Client: The target is a gamma carbonic anhydrase family protein from Pseudomonadota: ENAVLHSDAGIEMHIGDYVTIGHQAMLHGCTIGDNSLIGIQAIILNNAVIGKNCIIGANALIPEGKVIPDNSVVMGSPGKVIKTLD

The starting minibinder is: GHKRLYPFAFIFDDEEEAEAKADWLRENLGDDVEVQVLDPSDPDEASEDLADAFEEAAEFASDDEYILAFLLESDD

Structure prediction before any mutation:
């Protein structure tokens, strides 16, 4: 994988099962729930929480501390939930 | 609200995993999604609607990988 995963001192990173992390995505001290898709070149910053079954678009930016609920589709910089999966 | 089409592409190293996710998207999004799993070496198989998303992701994929591309219809 060609993603950059980084965790600062005192900030833990937790990646769930069956998570797909896009090439050149940059992940910092974040939590990503099971079955989520992280787009190519997405940036997920410290203490952001991505729920289960989420879809994060290419080049999306998830700001520090942002909480994305389970089953969300997110695009943009900064990331915006554009749809919730039923 | 105005409807928009949002393109996505993801790269998998296992075709069965990509196809399983494609089925999951069809099951959960129904008519709001058009999805294909494509080999990066076979660009002519992409639908017109998905060609751009496929081509962009193919720049990042290796020969052994598969591209899950989809177009999602949603409110603006």
């Amino acid at each position: 994988e060609n993603a950059v995963l980084h965790s600062d001192a005192g900030i833990e990173m937790h990646i769930g099962d069956y998570v797909t992390i896009g090439h050149q995505a940059m992940l910092h001290g974040c939590t990503i729930g099971d079955n989520s898709l992280i787009g190519i070149q997405a940036i997920i910053l410290n203490n952001a929480v991505i729920g289960k079954n989420c879809i994060i678009g290419a080049n999306a930016l998830i700001p520090e501390g942002k909480v994305i609920p389970d089953n969300s589709v997110v695009m943009g910089s900064p990331g915006k939930v554009i749809k919730t999966l039923d | 609200g105005h409807k928009r089409l949002y393109p996505f592409a993801f790269i998998f190293d296992d075709e069965e995993e990509a196809e399983a996710k494609a089925d999951w998207l069809r099951e959960n999004l129904g008519d709001d999604v058009e999805v294909q799993v494509l080999d990066p070496s076979d660009p002519d198989e992409a639908s017109e609607d998905l060609a751009d998303a496929f081509e962009e992701a193919a720049e990042f994929a290796s020969d052994d990988e598969y591209i899950l591309a989809f177009l999602l219809e949603s409110d603006d």

Consultant: All structures and binding effects discussed here are computed, not measured.

Client: The first variant is K to W at position 21. This helix lysine hydrogen-bonds to the backbone of target N35 and rests against L37. Is predicted affinity enhanced over the starting design, our reference?

Consultant: No, it is comparable. Tryptophan gives up the hydrogen bond and lies against target N35, S36 and L37, so broader packing may offset the loss. We keep K21.

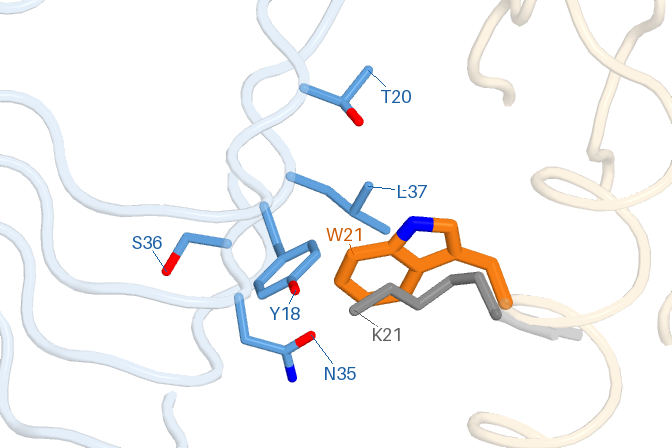
K to W at position 21 near target N35, S36 and L37, with the old side chain gray, the new one orange and target residues blue. Here and below, any dashes link polar atoms that lie close in one sampled model; the discussion ignores those that don't recur across predictions.

Client: L72, on the binder's third strand, packs against target V73 and K83. With L to G at position 72, would the binder hold on more firmly?

Consultant: No, far less firmly in the prediction, and no reliable bound arrangement emerges. Glycine removes the hydrophobic side chain and may also loosen the strand.

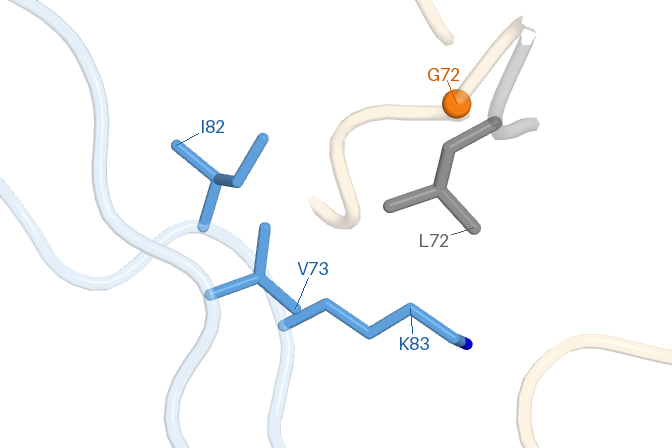
L to G at position 72, with target V73, I82 and K83.

Client: Next come E to K at position 65, F to Y at 70 and E to N at 73. Loop residue E65 hydrogen-bonds to target H23, while on the third strand F70 meets target I55 and E73 grazes K83. What happens to the strength of the complex?

Consultant: It is predicted to weaken greatly, with no dependable placement of the binder. Reversing the charge beside H23 or bringing a hydroxyl near I55 could hurt, but the three effects cannot be separated.

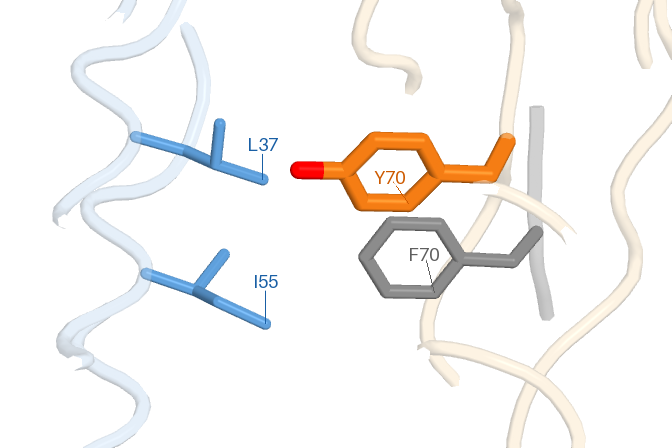
F to Y at position 70, with target L37 and I55.

Client: F8, on the first strand, covers target I55, G57, V73 and M75. Does F to I at position 8 sacrifice binding strength?

Consultant: Yes, a great deal of predicted strength. Of those partners, isoleucine keeps only M75. Binder W24 picks up target I55, but binder D32 and S74 let go of K83. The shorter, branched side chain probably cannot span the patch that the ring covers.

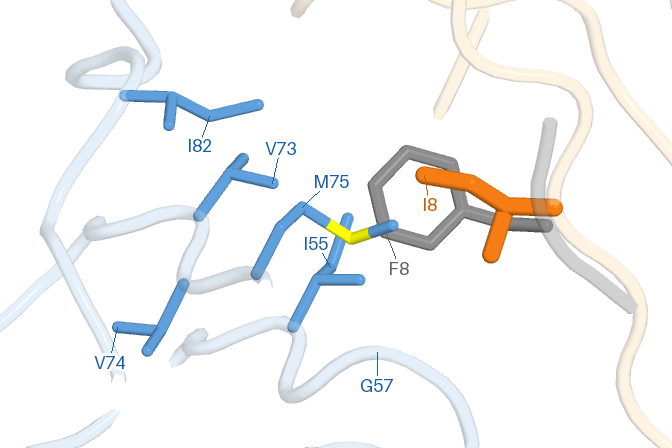
F to I at position 8, with target I55, G57, V73 and M75.

Client: The binder's loop residue D32 leans on target K83 and forms a salt bridge with it. Does binding get worse or better with D to E at position 32?

Consultant: Most likely neither, by the prediction. Glutamate loses the packing but keeps the salt bridge, suggesting that either acid can serve. D32 stays.

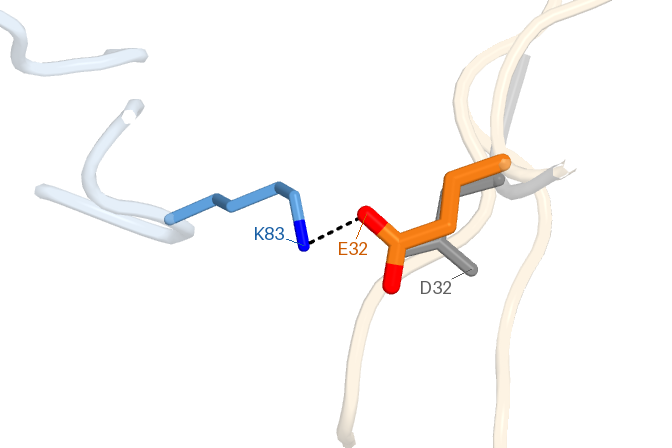
D to E at position 32, with target K83.

Client: F10, on the first strand, lies against target L37, I38, G39 and I55. Is F to D at position 10 tolerated without loss of affinity?

Consultant: No, predicted affinity falls sharply, and the binder finds no convincing position. Aspartate likely leaves the ring's space unfilled while putting a charge on a nonpolar surface.

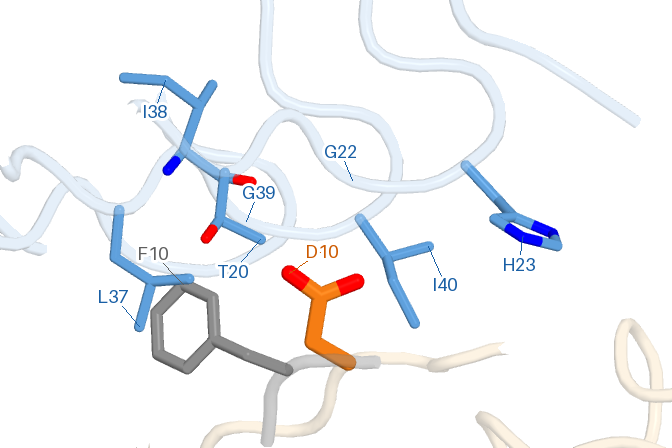
F to D at position 10, with target L37, I38 and G39.

Client: Now take Y to I at position 6, A to L at 57 and L to E at 72. First-strand Y6 contacts target M75 and I82, A57 in the second helix brushes I40, and L72 meets V73 and K83. Is affinity enhanced over the reference?

Consultant: No, it is predicted to be much diminished, without a trustworthy complex. Losing the tyrosine ring, crowding I40 or placing a charge beside V73 might each contribute.

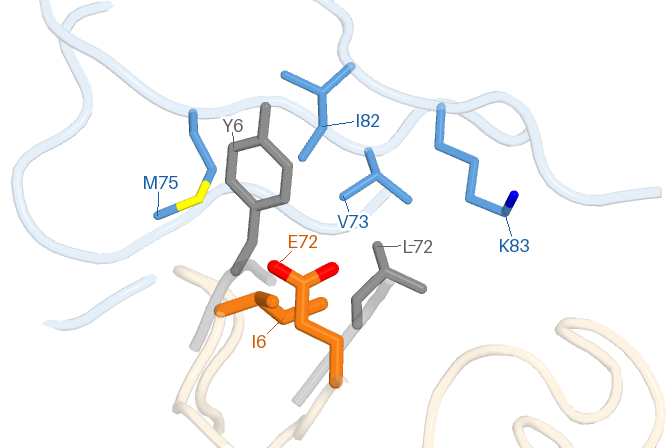
L to E at position 72 and Y to I at 6, overlaid on the earlier design's pose, with target V73, M75, I82 and K83.

Client: N28, in the first helix, only just reaches target D86. Would N to R at position 28 give a firmer hold?

Consultant: Yes, the modelled hold is firmer, and this becomes the reference. The contacts do not explain it: arginine has no stable partner here, binder L29 leaves target K83 and L85, and binder D32 loses its packing on K83. Attraction toward the acidic D86 is only a possibility.

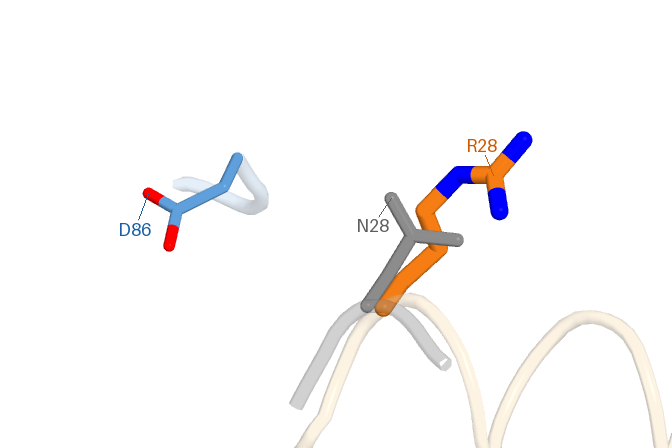
N to R at position 28, with target D86.

Client: What does F to M at position 10 do to the complex, replacing the ring on target L37, I38, G39 and I55?

Consultant: It weakens it severely in the prediction, leaving the binding mode uncertain. Methionine is nonpolar but flexible, so hydrophobicity alone seems insufficient.

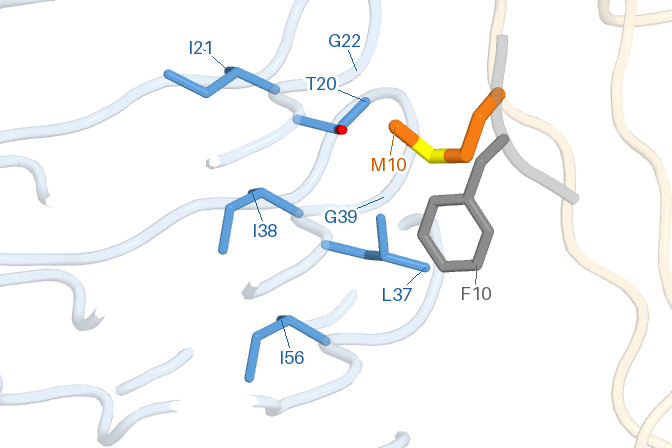
F to M at position 10, with target L37, I38 and G39.

Client: Does F to L at position 10, against that same patch, sacrifice strength?

Consultant: Yes, the computed loss is large, again with no credible bound structure. Together with aspartate and methionine, this suggests a need for a broad, flat ring, which can lie close to the backbone at target G39.

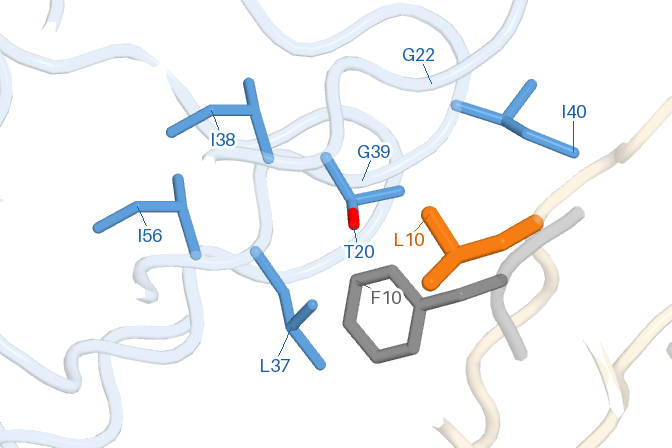
F to L at position 10, with target L37, I38 and G39.

Client: Consider Y to V at position 6, F to V at 8 and F to N at 60. Y6 touches target M75 and I82, and F8 covers I55, G57, V73 and M75. F60, in the second helix, sits against target H23, Q24, I40 and Q41. Is binding worse or better?

Consultant: Most likely far worse, as the prediction cannot settle on a complex. Three aromatic rings disappear at once. Shrinking F8 is already costly with isoleucine, so this says little about Y6 or F60 individually.

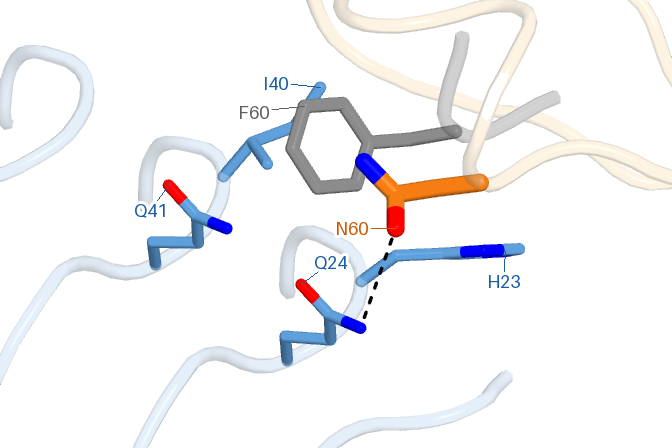
F to N at position 60, with target H23, Q24, I40 and Q41.

Client: In the current reference, L72 contacts just V73 on the target. Is L to M at position 72 tolerated?

Consultant: Yes, with predicted affinity essentially unchanged. Methionine reaches target V73 and K83, while binder L29 regains L85 and binder S74 regains K83. Unlike glycine, it apparently supplies enough nonpolar bulk. The reference keeps leucine.

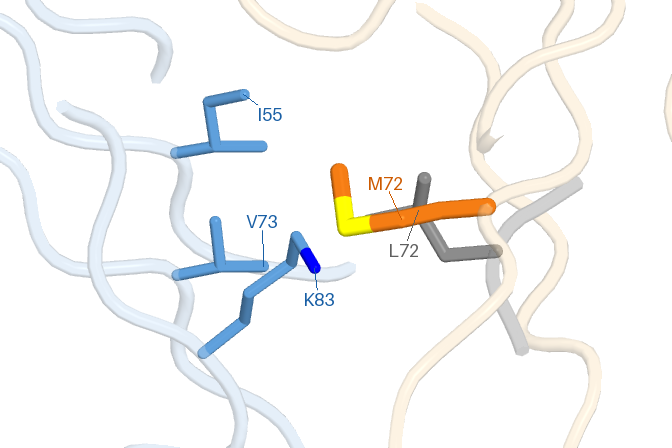
L to M at position 72, with target I55, V73 and K83.

Client: A9, between F8 and F10 on the first strand, makes only glancing contact with target I40. Does A to P at position 9 enhance affinity?

Consultant: Yes, predicted affinity is enhanced, and proline is carried forward. It packs against target I40, and binder L25 and R28 gain target I55 and L85. Meanwhile binder Y6 loses I82, L72 loses its packing on V73, and S74 loses its hydrogen bond to the I82 backbone. Proline may help by adding nonpolar surface and stiffening the stretch between the two rings.

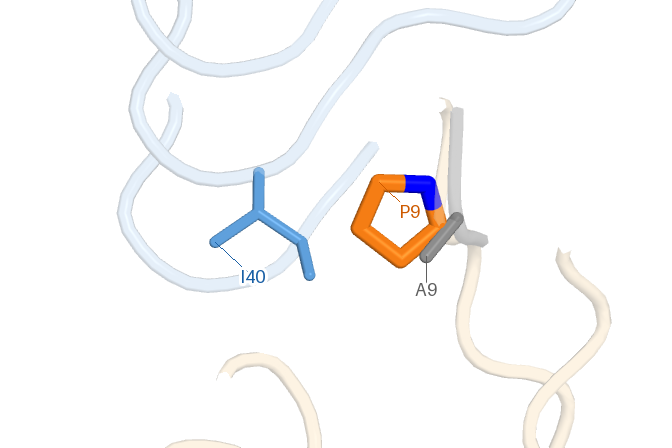
A to P at position 9, with target I40.

Client: Next are E to R at position 59, L to I at 72 and S to A at 74. E59, in the second helix, has no lasting target contact. On the third strand, L72 now just skims target V73, and S74 rests on M75 and I82. Would the binder hold more firmly?

Consultant: Yes, it is predicted to, and all three enter the reference. Binder I72 packs against target V73 and K83, and A74 against I82 and K83, while R59 has no steady partner. Binder Y6 recovers I82, L29 recovers L85 and E56 hydrogen-bonds to target N59, though binder L25 and R28 lose their recent contacts. Isoleucine favors strands and alanine suits nonpolar neighbors, but no single mutation can take the credit.

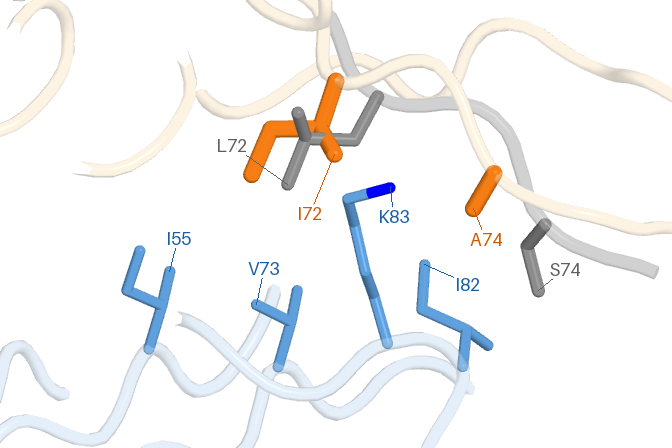
S to A at position 74 and L to I at 72, with the old binder overlaid on the new pose beside target V73, I82 and K83.

Client: F12, on the first strand, packs against target T20. What does F to Y at position 12 do to the strength of the complex?

Consultant: Nothing notable is predicted. Tyrosine keeps the packing and adds a hydrogen bond to T20, and binder R28 touches target L85 again. The new bond may merely replace one with water. F12 stays.

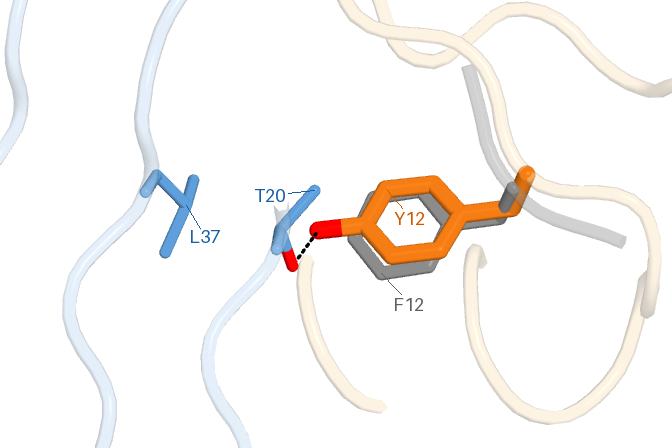
F to Y at position 12, with target T20 and L37.

Client: Take Y to N at position 6, F to Y at 10 and F to Y at 70. Y6 meets target M75 and I82, F10 covers L37 through G39 plus I55, and F70 also touches I55. Is strength sacrificed?

Consultant: Yes, heavily in the prediction, with no reliable docking. Each mutation adds polarity against nonpolar target residues, a plausible cost, though we cannot tell which matters most.

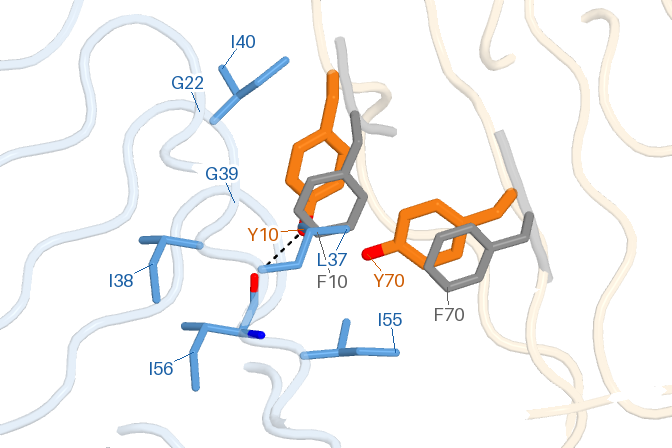
F to Y at positions 10 and 70, with target L37, G39 and I55.

Client: Third-strand E73 now hydrogen-bonds through its backbone to target K83. Does E to R at position 73 make binding worse or better?

Consultant: Most likely neither, as modelled. Arginine keeps the same backbone bond, which probably explains why reversing the charge matters so little. E73 stays.

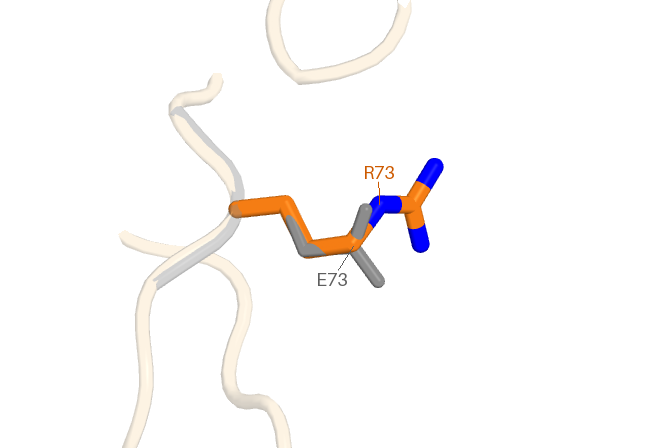
E to R at position 73, with no target residue close enough to be drawn.

Client: Which design comes out best overall?

Consultant: The one carrying P9, R28, R59, I72 and A74, predicted to bind far better than the start: GHKRLYPFPFIFDDEEEAEAKADWLRERLGDDVEVQVLDPSDPDEASEDLADAFEEAARFASDDEYILAFLIEADD

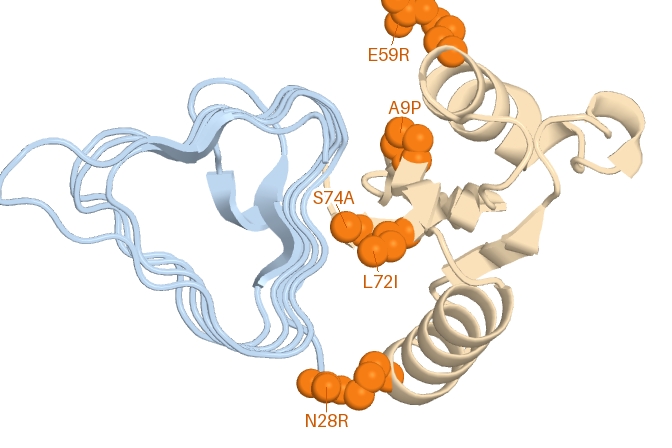
The whole final complex, with the target pale blue, the binder pale orange and side chains that differ from the start as orange spheres.

Client: So what does this target want from a binder?

Consultant: The predictions favor a largely nonpolar first strand. Keep phenylalanine at binder position 8, over target I55, G57, V73 and M75, and at 10, over L37 through G39 and I55. Between them, proline is favored, meeting target I40 and A58 in the final complex. Position 12 accepts phenylalanine or tyrosine.

On the third strand, they favor a substantial hydrophobic side chain at 72, against target V73 and K83, with isoleucine beside A74 in the best design. Target K83 also pairs with binder position 32, where either acid serves, and with the backbone at 73. Arginine is favored at 28, and in the final complex it hydrogen-bonds to target N71 and the D86 backbone.

Binder Y6, F60, E65 and F70 are sensible to retain, though they change only in combinations. The predictions argue most clearly against nonaromatic replacements at 8 or 10 and glycine at 72, and more tentatively against polar groups on the target's hydrophobic patches.